The target is a bacterial UBC core domain-containing protein.

Target sequence: MTPVIEKAIADIRSSFPECQVDAEPDGSSGAHVMVREMPLGPPYAQQTIWVGFQITFQYPYADVYPHFTCADLKRADGRALGEGLAPASHRGRPAMQISRRSNKLNPATDTAALKLLKVMQWLRTHP

Starting minibinder sequence: SEDEEYLEELRRKVERAKALKAAGDDEGARSGVAEVLEFFHRNADFARRMLARASEASRRLFRRYRRELFTVVGF

All structures and binding outcomes described here are computed predictions rather than measurements.

With the starting design as the baseline, what does A47Y in the binder's second helix do?

Result: The design is predicted to bind far more weakly. A47 rests against the target's P17, and with tyrosine there the binder can no longer be placed reliably. The large ring probably lacks room where a methyl group fits.

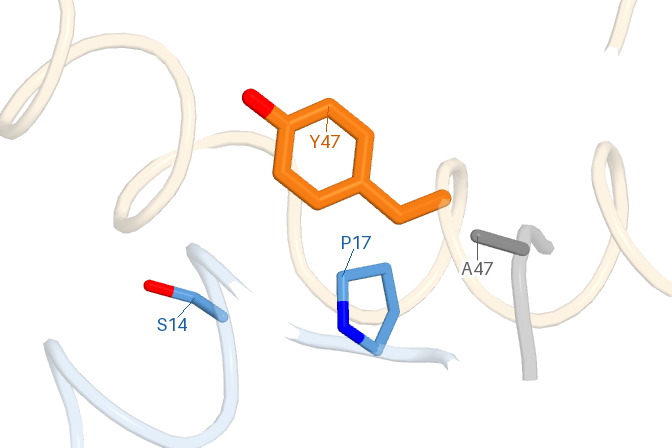
A47Y near target S14 and P17, with the old side chain in gray, the new one in orange and target residues in blue. Only one of the repeated predictions is pictured each time, with dashes for its possible hydrogen bonds; the discussion ignores those that don't recur across predictions.

What happens when F40Y adds a hydroxyl to a ring on the same helix?

Result: The predicted effect is neutral, and the baseline stays. Phenylalanine lies against target S15 and P17, whereas tyrosine meets S14 and S15. Elsewhere, binder H41 loses its hydrogen bond to target S14 while binder G74 gains a backbone hydrogen bond to target K118, so gains and losses may cancel.

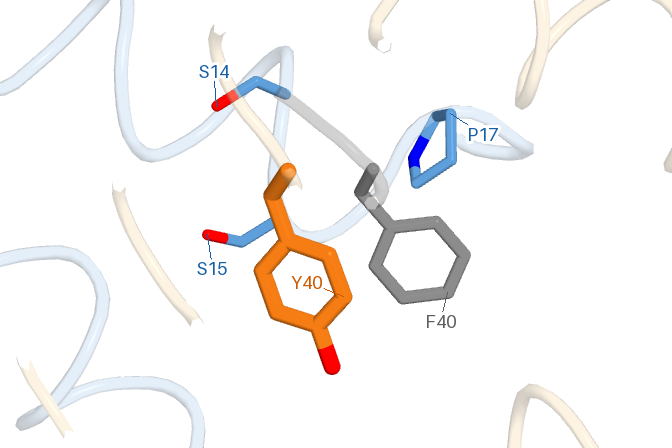
F40Y beside target S14, S15 and P17.

How does the binder respond to a bulkier side chain farther along the second helix, L51W?

Result: It performs about as well as the baseline in silico, so leucine stays. Both side chains touch target P17 and E18. The binder settles a little differently, but the larger ring finds no new partner.

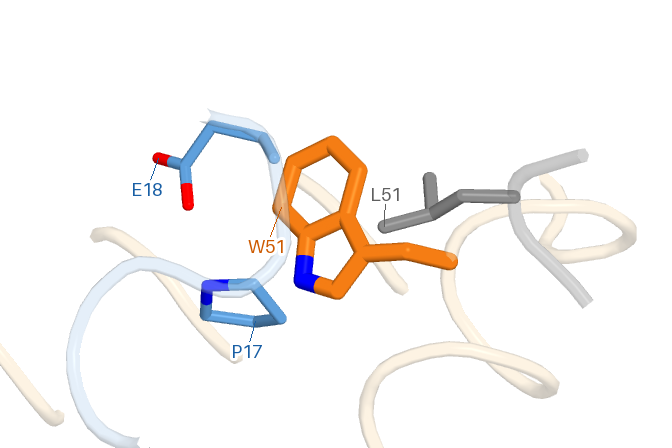
L51W beside target P17 and E18.

What comes of pairing R30M with A47V, both in the second helix?

Result: The pair underperforms in silico and is dropped. R30 has no consistent partner here, and methionine only grazes target L114. V47 keeps alanine's contact with target P17, while binder H41 loses its hydrogen bond to target S14. Crowding at 47 would fit the tyrosine result, but either change could be responsible.

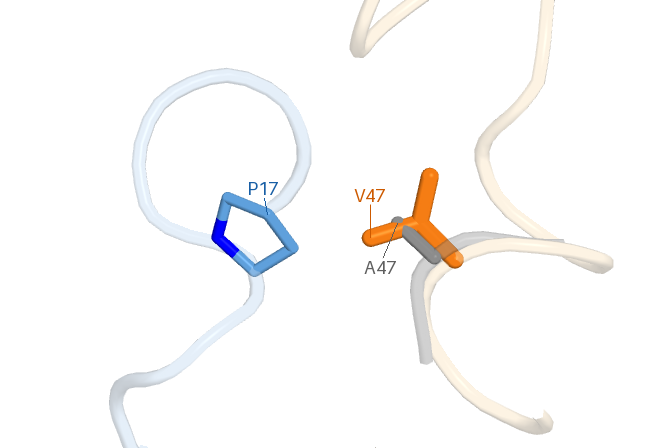
A47V next to target P17.

What if F70D replaces a ring in the third helix with a carboxylate?

Result: The predicted effect is strongly negative. F70 sits among target M38, L117, M120 and R124, and the aspartate design has no dependable bound arrangement. Pulling a charge out of water into this largely nonpolar patch is probably costly.

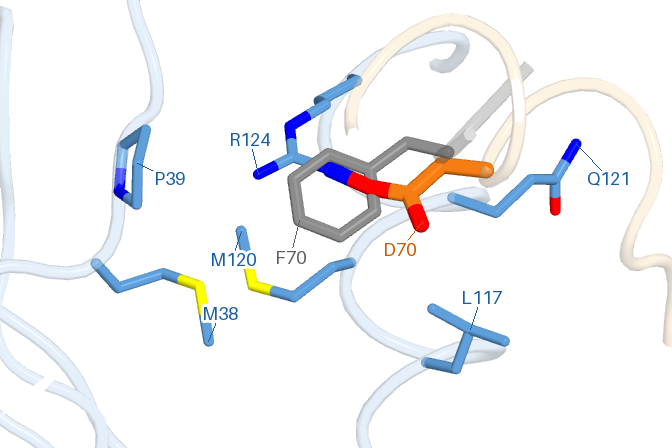
F70D among target M38, P39, L117, M120, Q121 and R124.

How does R66I, which makes a charged third-helix position hydrophobic, fare?

Result: Binding is predicted to be far weaker. R66 forms a salt bridge with target E18, hydrogen-bonds to the backbone of S15 and lies along F16 and P39. Isoleucine can make neither polar interaction, which may explain why no convincing complex emerges.

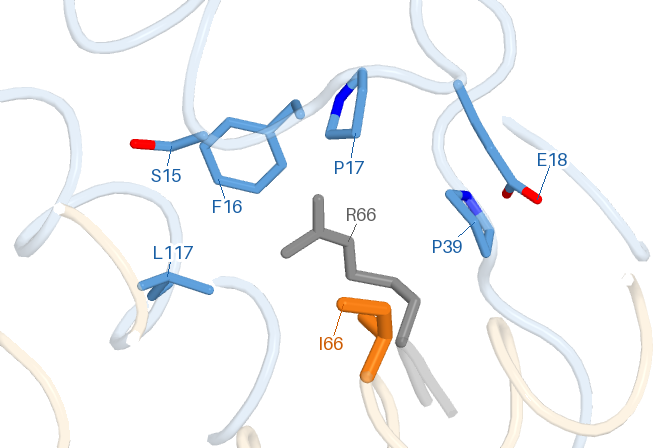
R66I with target S15, F16, P17, E18, P39 and L117.

What about F62K and R66N together in that helix?

Result: This design underperforms badly in silico, and its placement on the target is uncertain. It gives up both the ring that covers target P17 and E18 and the arginine that pairs with E18. Asparagine is polar but short and uncharged, so it is probably a poor substitute, though the two effects cannot be separated here.

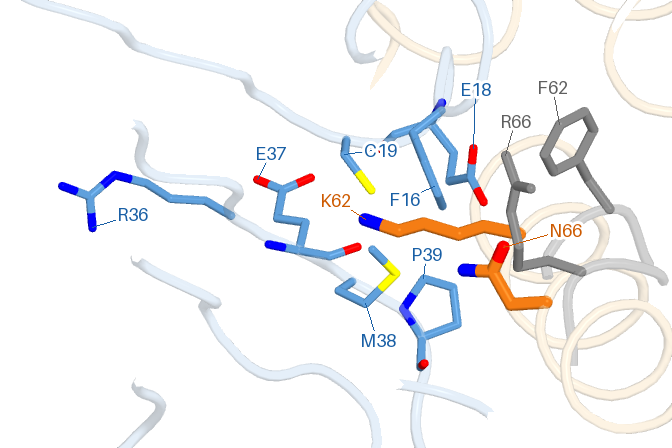
R66N and F62K laid onto the baseline's pose, near target F16, E18, C19 and R36 through P39.

What does reversing a third-helix charge with R67D do?

Result: The design is predicted to bind far more tightly and becomes the baseline. R67 holds a positive charge close to the target's positive R124, whereas D67 forms a salt bridge with it. Turning repulsion into attraction is the likely reason for the gain.

The binder also repositions. Its V33 and L37 now meet target L114, and its F40 reaches target S14. In exchange, binder L37 leaves target L117, binder F62 leaves target E18, and binder H41 no longer hydrogen-bonds to target S14.

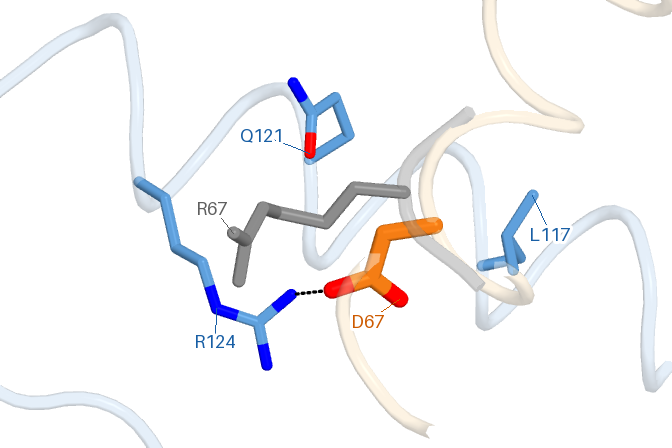
R67D near target L117, Q121 and R124, with the old binder laid onto the new pose.

With D67 in place, what follows from H41S in the second helix and G74P in the terminal loop?

Result: The predicted effect is positive, and both changes join the baseline. H41 touches target A10 and hydrogen-bonds to D11, while serine only brushes S14. P74 keeps glycine's backbone hydrogen bond to target K118. The contacts alone do not explain the gain. Proline may steady the loop, but neither change is tested alone.

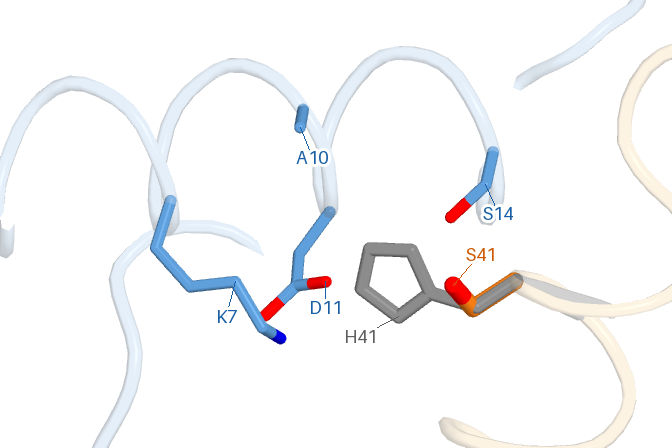
H41S near target K7, A10, D11 and S14.

How do R63I and F70L work together in the third helix?

Result: They greatly underperform the baseline in silico. R63 rests on target P39, whereas isoleucine makes only a glancing contact with E18. F70, which by now touches just target Q121, gives way to a leucine that also reaches L117 and K118. However, binder L69 loses target L117, and binder F75 loses target W122. The lost contacts may outweigh the new ones, with neither change clearly to blame.

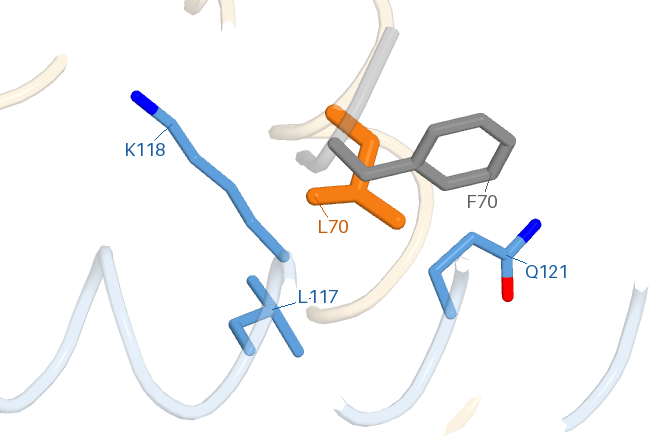
F70L beside target L117, K118 and Q121.

What happens when F62N alone puts a small amide in the third helix?

Result: The design is predicted to bind much more weakly. F62 lies against target P17, while asparagine merely skims E18, and binder L69 also parts from target L117. Aromatic faces pair well with proline rings, so losing that pairing is a plausible cause, and it may contribute in the earlier F62K design too.

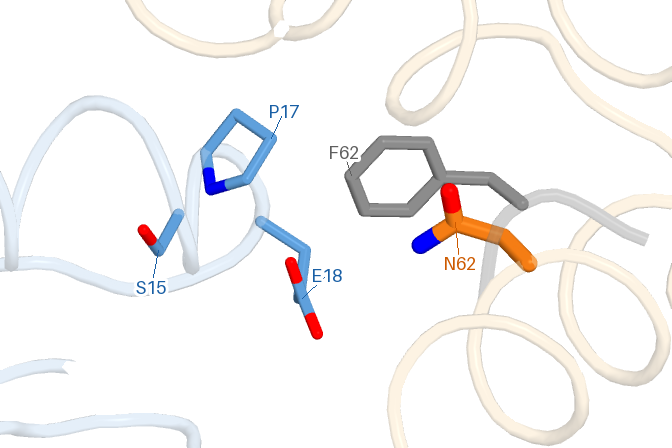
F62N near target S15, P17 and E18.

What if F70A trims the third helix's ring at 70 down to a methyl group?

Result: It outperforms the baseline in silico and is carried forward. Where phenylalanine meets only target Q121, alanine nestles against L117, K118 and Q121. Binder R30 now touches target N106, hydrogen-bonds to T109 and forms a salt bridge with D110, although binder L37 leaves target L114. A small, uncharged side chain may let the helices settle closer in this arrangement.

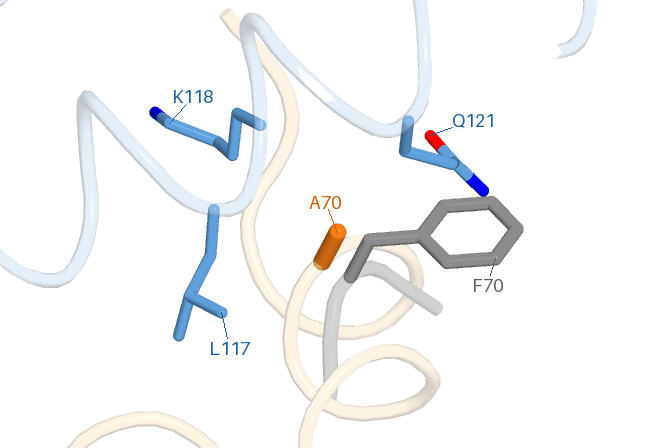
F70A beside target L117, K118 and Q121.

Does a charge reversal in the second helix, R49E, matter?

Result: Predicted binding is essentially unchanged, and R49 stays. Neither side chain engages the target consistently, so unlike position 67 there is no evident charge partner. Binder R30 loses its contact with target N106 at no apparent cost.

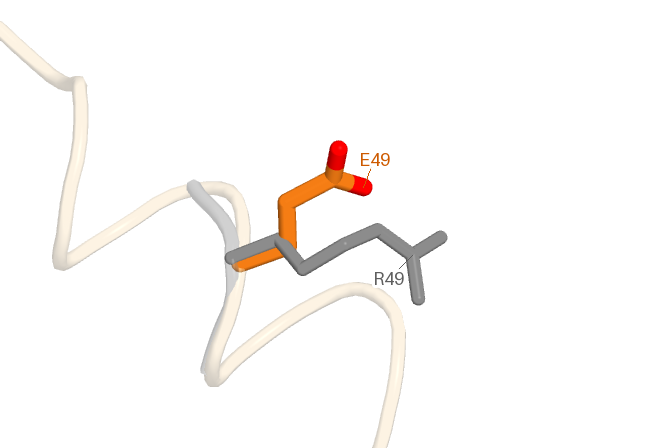
R49E, with no target residue near enough to draw.

How does V73W in the terminal loop fare?

Result: The predicted effect is negative. Valine sits against target L114, whereas tryptophan only brushes D110 and K118, and binder P74 loses its backbone hydrogen bond to target K118. The bulky ring seems to disturb the way the loop lies on the target.

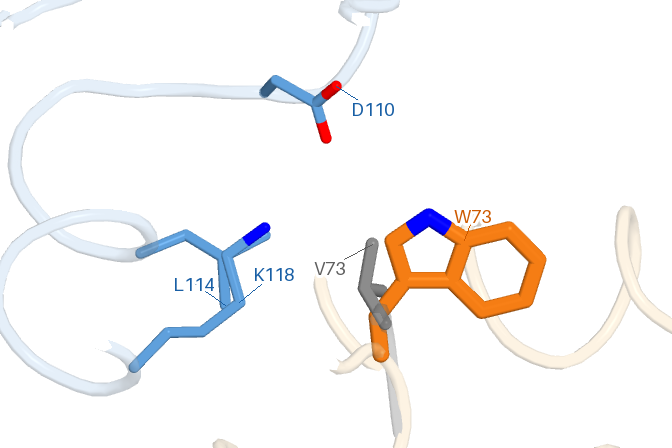
V73W near target D110, L114 and K118.

What about P74L, one position along that loop?

Result: The design is level with the baseline in silico, so proline remains. Leucine lacks the backbone hydrogen bond to target K118 and just grazes D110. Binder F75 loses target W122, while binder L37 regains target L114, perhaps in compensation. Proline itself appears not to be essential.

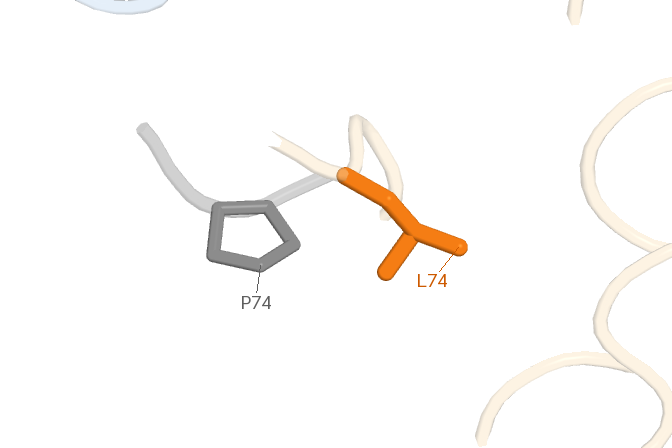
P74L, with no target residue within drawing range.

What do R66Y and L69I do together in the third helix?

Result: The design is predicted to bind more weakly and is set aside. Tyrosine keeps the hydrogen bond to the target's S15 backbone and the contacts with F16 and L117, but cannot form the salt bridge with E18, which binder R63 takes over. I69 loses leucine's contact with target L117. Binder D67 and T71 gain target Q121, while binder R30 and F40 lose target N106 and S14, respectively. The retained polar interactions may make this milder than the other replacements at 66, but either change could cause the decline.

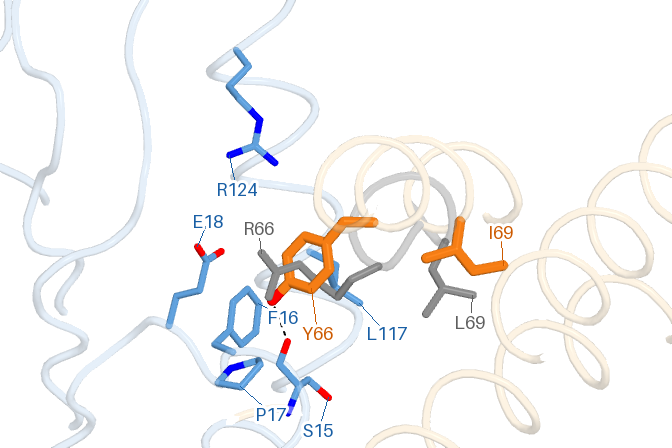
R66Y and L69I with target S15, F16, P17, E18, L117 and R124.

What happens when L37S makes a second-helix side chain small and polar?

Result: There is no appreciable predicted effect, and the baseline stands. By now L37 only skims target S15 and T111, so little seems to be lost when serine falls out of contact.

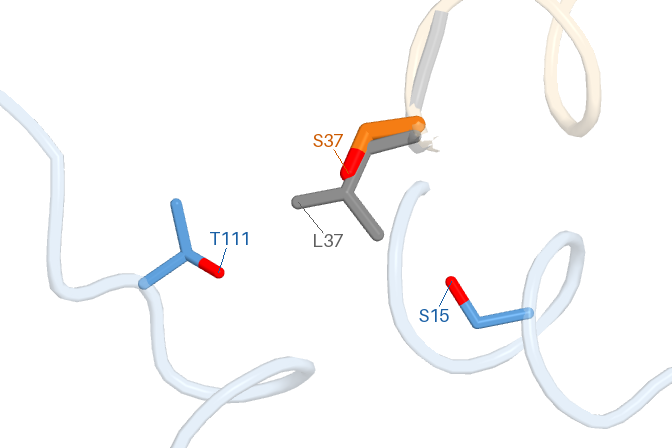
L37S near target S15 and T111.

How does a phenol ring do in the second helix, with L51Y?

Result: The design is predicted to bind about as tightly as the baseline, and leucine is kept. Tyrosine retains the contact with target P17 and adds E18. As with tryptophan, extra size here brings no evident benefit.

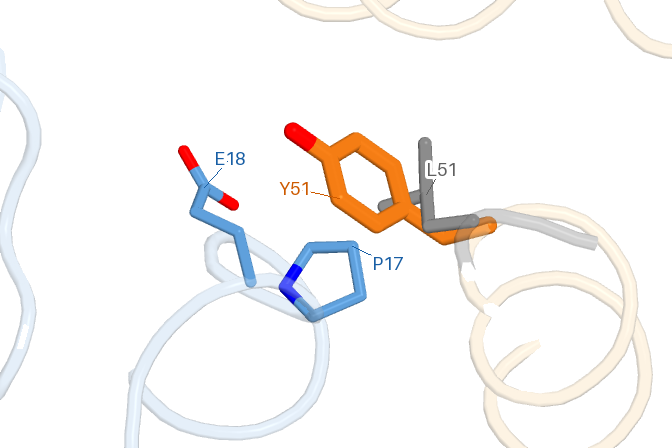
L51Y beside target P17 and E18.

The best design of the series carries H41S, R67D, F70A and G74P. It is predicted to bind far more tightly than the starting design, and its interface is modelled with confidence.

Final sequence: SEDEEYLEELRRKVERAKALKAAGDDEGARSGVAEVLEFFSRNADFARRMLARASEASRRLFRRYRDELATVVPF

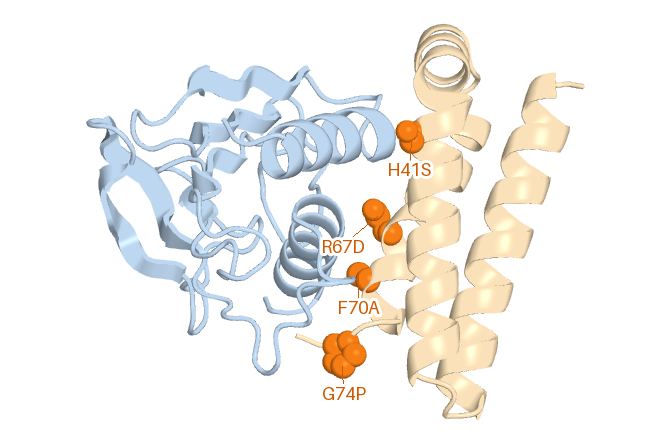
The whole final complex, with the target in pale blue, the binder in pale orange and side chains that differ from the start as orange spheres.

The predictions favor a binder that complements the target's charges. An acidic side chain at binder position 67 pairs with target R124, and arginine at 66 reaches both target E18 and the S15 backbone. Once alanine occupies 70, binder R30 adds polar links to target T109 and D110.

They also favor nonpolar side chains of fitting size. Target P17 is surrounded by the binder's aromatic F62, small A47 and more tolerant L51, with binder F40 and A44 nearby on target S14. Along the target helix bearing L114, L117, K118 and Q121, the preferred design presents V33, L69, a small A70 and a compact V73, while its F75 reaches target W122.

The changes to avoid, according to these predictions, are a positive charge at 67, aspartate at 70, bulky rings at 47 or 73, a small polar residue at 62 and, most likely, any loss of arginine at 66. Binder positions 37, 40, 49, 51 and 74 accept the single changes tried with little predicted effect.